User: The target is the enamine deaminase RidA from Actinomycetes, and the binder is a 65-residue minibinder.

Target sequence: MLVAKINERLSDIPGVAPGFGYAHAVTTSNGLAFVSGQIAVDADGNLVGANDLAAQTRQALTNLQNVLHALGADWTDLVKLTWFVTDTSGLQDLRDVRDEFLRPALGDQPNPASSLVQVAGLFRPEFLVEVEAVVAVGESGR

Starting binder: SNEKLTFKYKTGGQRIISMGRLESLSGRKLAFLVDYLIEHVKSAEDRAKARAAYEYIMEERRKAA

Model: All structures and binding outcomes here come from a prediction model rather than from measurement.

User: What does Arg21Lys + Leu25Tyr + Leu33Met do to the starting binder?

Model: It is predicted to diminish binding sharply. Originally, Arg21 in helix 1 forms a salt bridge with target Glu8, hydrogen-bonds to the Leu71 backbone and rests against Asn7 and Val137. Binder Leu25, in a loop, skims target residues 137–140, while Leu33 in helix 2 lies on target Gly72. The mutant has no reliable placement, and no single substitution can be blamed.

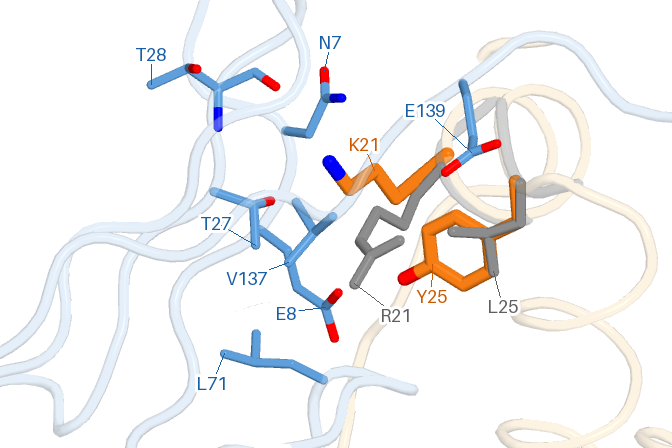
Arg21Lys and Leu25Tyr overlaid on the earlier pose near target Glu8, Leu71 and Glu139, with old side chains gray, new ones orange and target residues blue. In every panel, a dashed line is a polar contact in that particular model; the text goes by what most predictions agree on, which may be fewer bonds.

User: And Leu33Asn alone?

Model: This mutant is far inferior by the score, and the model cannot dock it with confidence. Leucine covers target Gly72, and the shorter, polar asparagine probably makes a poor substitute for that nonpolar surface.

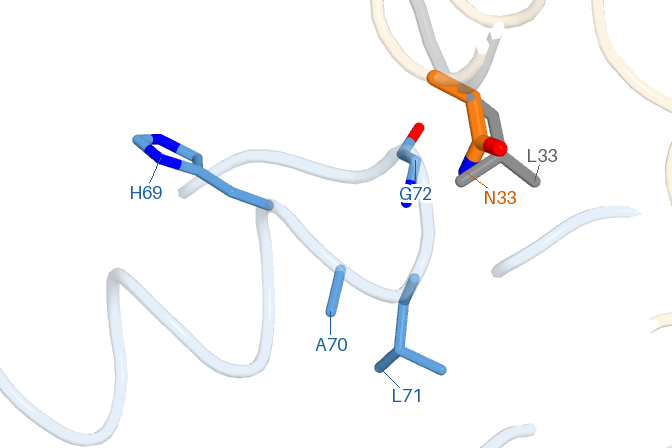
Leu33Asn beside target residues His69 to Gly72.

User: What about Arg21Leu + Lys29Arg + Phe32Arg?

Model: The combination is predicted to boost binding and becomes the current lead. In helix 2, Arg29 keeps the lysine's salt bridge to target Asp77, adding hydrogen bonds to the Gly72 and Ala136 backbones and contact with Val137. Phe32 lay against target His69 and Gly72; Arg32 stays on Gly72 and pairs with Asp74 and Asp77.

Leu21 gives up the arginine's polar bonds but sits against target Asn7 and Glu8. Binder Ile17 loses target Glu8, and binder Ser24 loses its backbone hydrogen bond to Glu139. Positive charge facing the two aspartates plausibly outweighs these losses, though the substitutions come together.

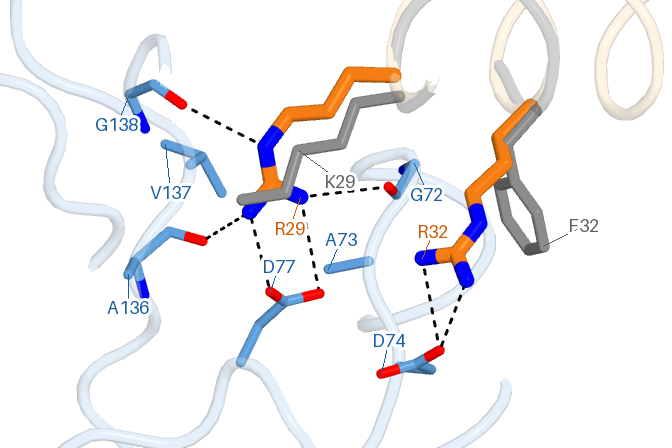
Lys29Arg and Phe32Arg with target Gly72, Asp74, Asp77 and Val137.

User: How does Gly27Asp + Ala52Arg fare on that background?

Model: It is superior by the score, so both substitutions join the current lead. The contacts explain little. Asp27 in helix 2 just grazes target Arg142, position 52 in helix 3 has no lasting target contact before or after, and binder Arg29 loses its hydrogen bond to Gly72.

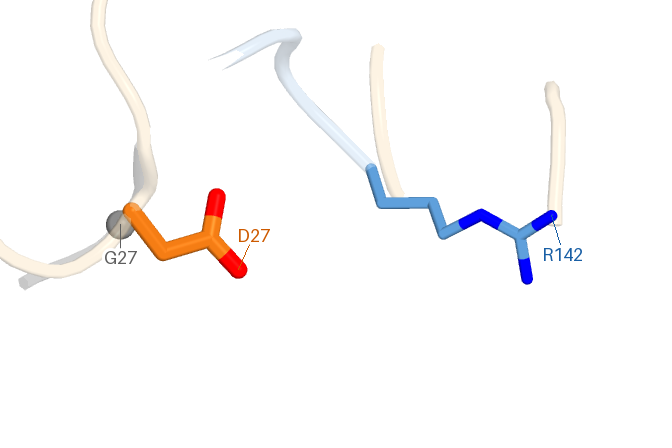
Gly27Asp near target Arg142.

User: What happens with Tyr9Phe + Ser24Phe + Arg32Pro?

Model: It is predicted to be very harmful, leaving no dependable pose. In the current lead, Tyr9 in strand 1 lies against target Asp12 and Pro14, Ser24 brushes Glu139, and Arg32 bridges Asp74 and Asp77. Proline removes that charge and tends to disrupt helices, making it a likely but unproven culprit.

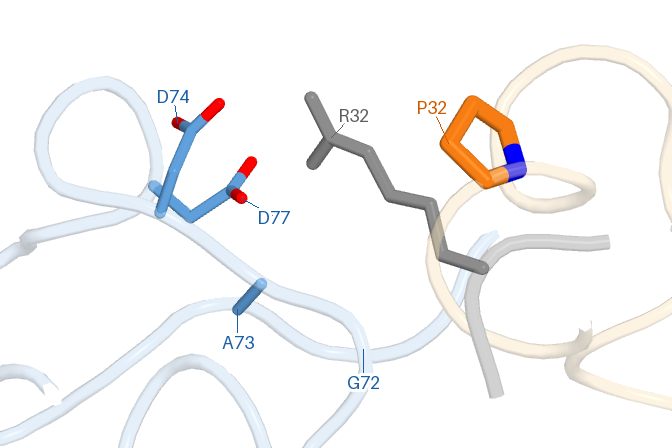
Arg32Pro overlaid on the earlier pose beside target Gly72, Asp74 and Asp77.

User: And Leu21Met + Asp27Arg + Leu33Phe?

Model: Predicted binding drops steeply. Met21 only grazes target Glu8, whereas leucine nestled against Asn7 and Glu8. Arg27 loses the faint contact with target Arg142, and binder Arg29 loses a hydrogen bond to the Val137 backbone. Phe33 presses more closely on target Gly72 than leucine did, but that does not rescue the combination.

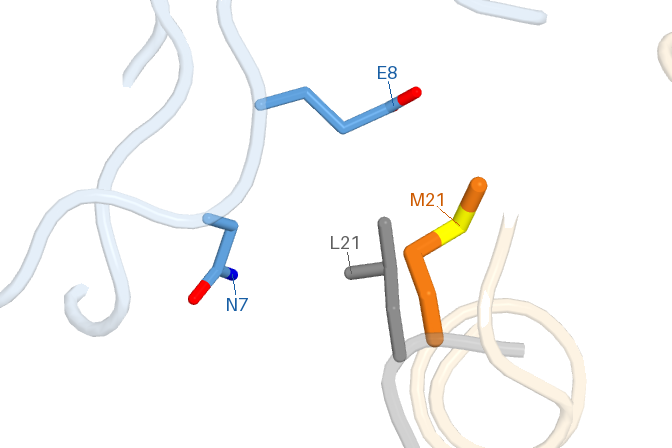
Leu21Met beside target Asn7 and Glu8.

User: What if Leu21Arg restores the original residue?

Model: The reversion is inferior by the score. Arginine still lies against target Asn7 and Glu8 and even regains the Glu8 salt bridge. An exposed ion pair may not repay the cost of ordering a long side chain and stripping away its water.

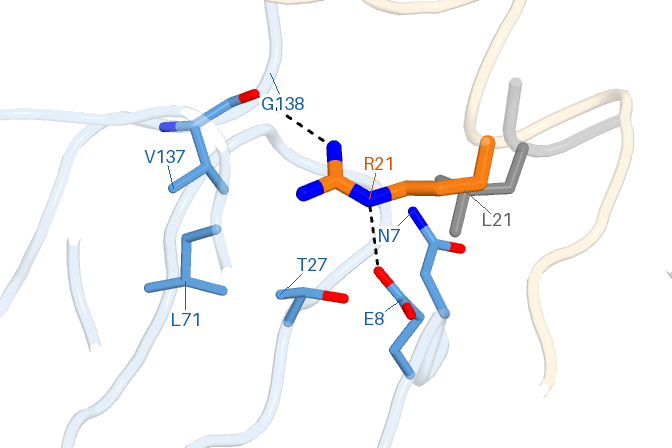
Leu21Arg among target Asn7, Glu8, Leu71 and Val137.

User: What does Tyr9Leu + Arg15Glu do?

Model: It is predicted to diminish binding greatly, and the docking becomes uncertain. Arg15 in strand 2 normally pairs with target Glu8, leans on Leu10 and hydrogen-bonds to the Ala70 backbone. Glutamate cannot donate that bond and would likely repel Glu8. Leu9 also removes the ring lying on target Asp12 and Pro14, so both may contribute.

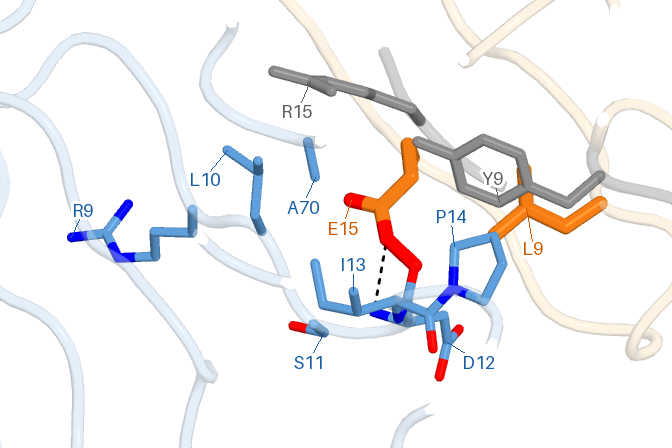
Arg15Glu and Tyr9Leu near target Leu10, Asp12, Pro14 and Ala70.

User: How about Leu21Phe?

Model: It is predicted to be harmful. Phenylalanine touches the same target residues as leucine, Asn7 and Glu8, so the contacts give no clear reason. The larger, rigid ring may fit this strand less well.

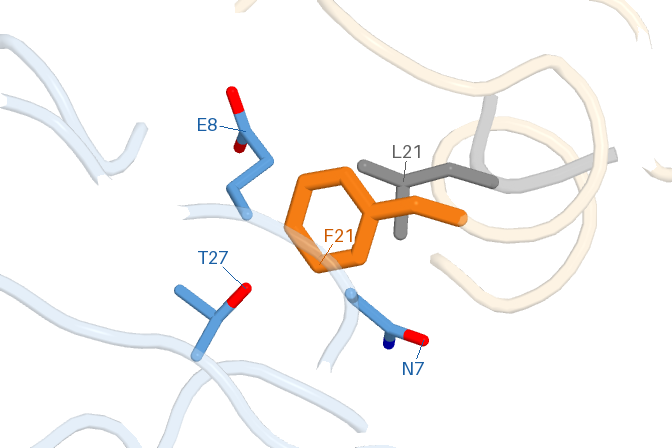
Leu21Phe with target Asn7, Glu8 and Thr27.

User: And Arg15Tyr + Tyr36Val?

Model: By the score this mutant is far inferior, with no convincing bound arrangement. Tyr15 cannot make the arginine's salt bridge to target Glu8. In helix 2, Tyr36 spans target Pro14, His69 and Ala70, a patch that valine is probably too small to cover. Either loss could be responsible.

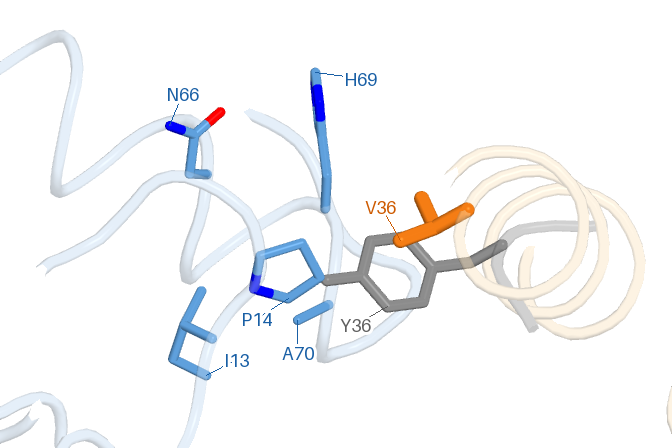
Tyr36Val facing target Pro14, His69 and Ala70.

User: What does Gln14Glu change?

Model: It is predicted to be harmless but no better, so it is not kept. This strand 2 residue hydrogen-bonds to target Asp12 through its own backbone, which glutamate does equally well. Binder Arg29 gains contact with target Gly72, without evident benefit.

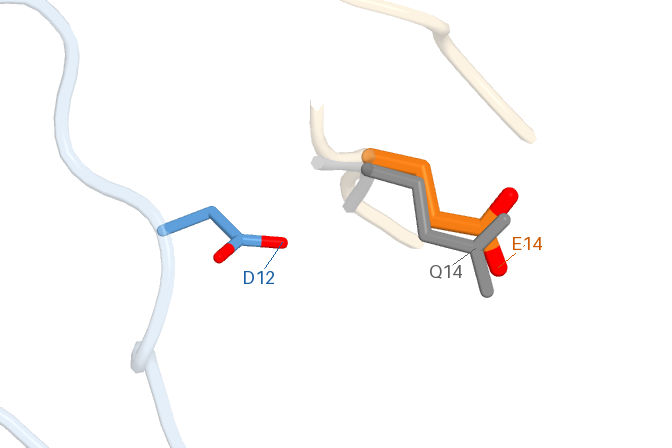
Gln14Glu next to target Asp12.

User: What about Leu25Met?

Model: This substitution is predicted to be helpful and enters the current lead. Like leucine, the methionine only brushes target Glu139. The gains appear elsewhere: binder Ile17 settles against target Glu8, Arg28 hydrogen-bonds to Thr76, and Arg29 rests on Gly72. The loop residue may act indirectly, adjusting how the neighboring helices sit.

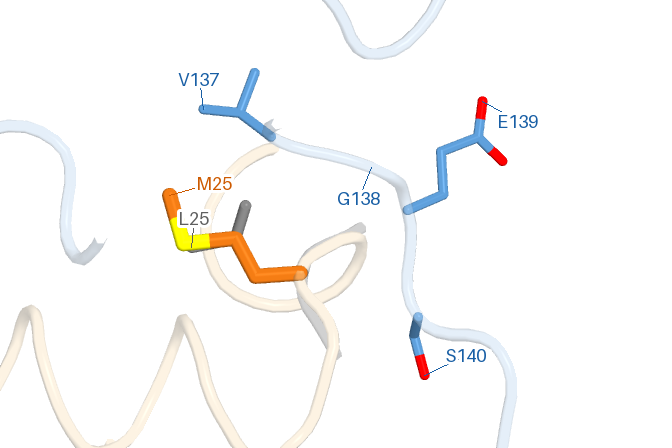
Leu25Met alongside target residues Val137 to Ser140.

User: How does Ile17Phe + Arg28Leu + Arg29Ala compare with that?

Model: It is predicted to be severely harmful, and no trustworthy pose emerges. Binder Arg28 had paired with target Asp74 and Asp77 and bonded to Thr76. Arg29 had bonded to the Leu71 backbone while lying on Gly72 and Val137. Leucine and alanine can make none of those side-chain polar bonds, a plausible cause, although Phe17 also replaces the strand 2 residue touching target Glu8.

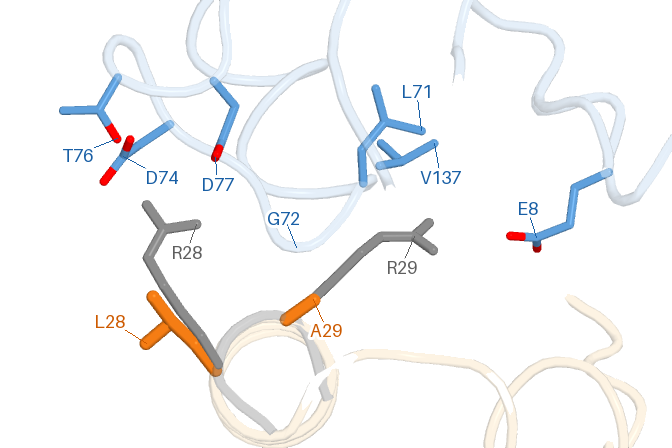
Arg29Ala and Arg28Leu overlaid on the earlier pose near target Leu71, Asp74, Thr76 and Asp77.

User: And Leu21Met by itself?

Model: It is inferior by the score. Methionine keeps contact with target Asn7 and Glu8, but binder Ile17 loses Glu8. Arginine, phenylalanine and methionine all trail leucine here, suggesting that this spot suits a compact, branched side chain.

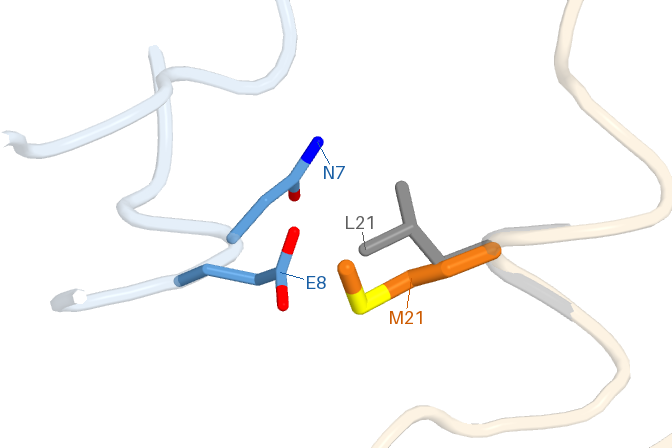
Leu21Met with target Asn7 and Glu8.

User: What comes of Glu23Arg + Ala64Glu?

Model: Predicted binding is about unchanged, and the current lead stays. Position 23 in helix 1 goes from no lasting contact to a glancing one with target Arg142. Position 64 in helix 3 stays clear of the target.

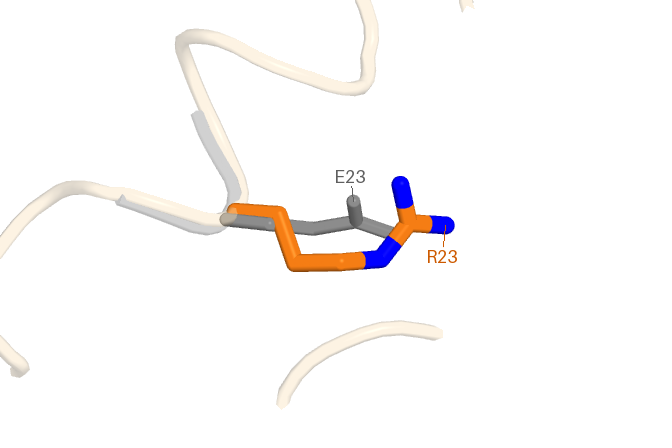
Glu23Arg, with no target residue close enough to draw.

User: And Gln14Phe + Arg15Met + Arg61Leu?

Model: Together they are predicted to diminish binding substantially. Phe14 retains the backbone hydrogen bond to target Asp12, and Leu61 in helix 3 gains contact with Arg142. Met15, however, loses the Glu8 salt bridge and the Ala70 hydrogen bond, merely skimming Leu10 and Ala70. Binder Arg29 now pairs with target Glu8, while Ile17 loses it. Every mutant lacking Arg15 fares much worse, which points to that residue, though it is never changed alone.

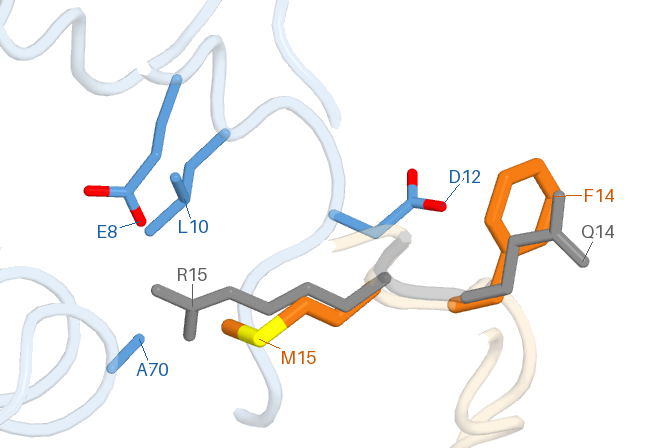
Arg15Met and Gln14Phe with target Glu8, Leu10, Asp12 and Ala70.

User: What does Glu23Asn do?

Model: It is about level by the score and is not adopted. Neither side chain makes lasting contact with the target. Binder Arg32 loses its packing against target Asp74, at no apparent cost.

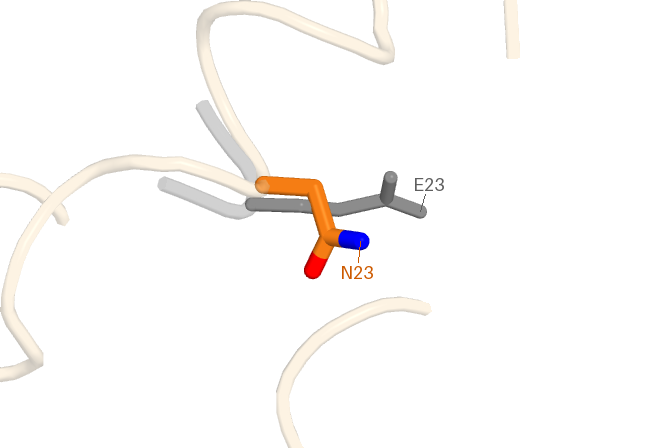
Glu23Asn, with no target residue near enough to show.

User: And Glu23Ala?

Model: It is predicted to be neutral, leaving the current lead in place. Alanine makes no lasting target contact either, which probably explains why this position accepts such different side chains.

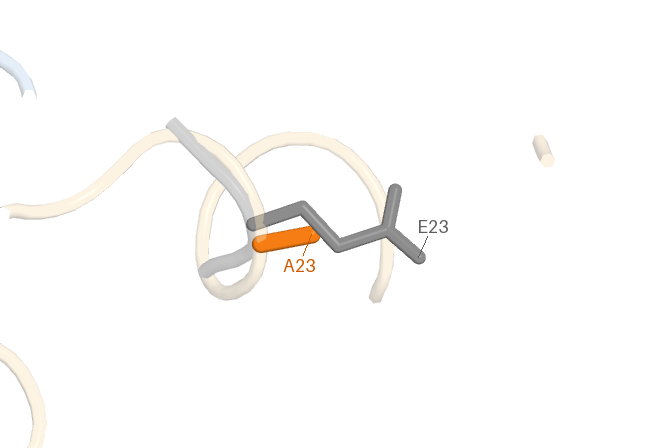
Glu23Ala, with no target residue within drawing range.

User: Which design is best overall, and what does this target want?

Model: The best carries Arg21Leu + Leu25Met + Gly27Asp + Lys29Arg + Phe32Arg + Ala52Arg. It is far superior to the start by the score, with a confidently predicted interface.

Final binder: SNEKLTFKYKTGGQRIISMGLLESMSDRRLARLVDYLIEHVKSAEDRAKARRAYEYIMEERRKAA

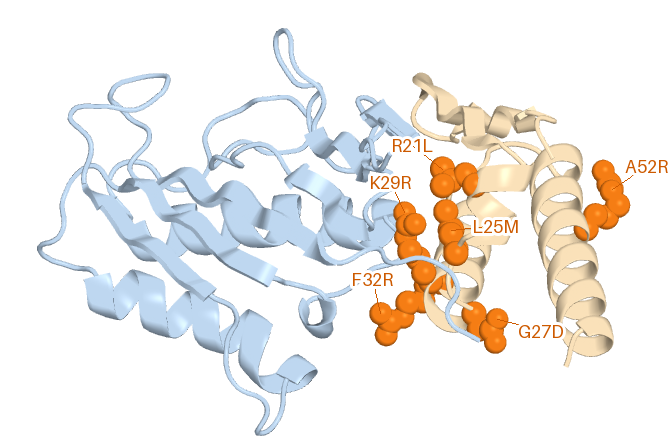
The final complex, with the target pale blue, the binder pale orange and side chains that differ from the start as orange spheres.

The predictions favor arginines on helix 2: binder Arg28 and Arg32 pair with target Asp74 and Asp77, while Arg29 bonds to the Leu71 backbone. They also favor binder Arg15, which links target Glu8, Leu10 and Ala70. Binder Tyr9, Tyr36 and His40 set rings around target Pro14, and Ile17 rests on Glu8, although none of these is tested alone.

Leucine is preferred at binder position 21, against target Asn7 and Glu8, and methionine beats leucine at 25. Position 33 appears to need a nonpolar side chain near target Gly72. Position 14 binds through its backbone and tolerates glutamate, and position 23 accepts varied chemistry.

The predictions argue against removing the interface arginines, lengthening or enlarging Leu21, placing asparagine at 33 and, less certainly, putting proline in helix 2.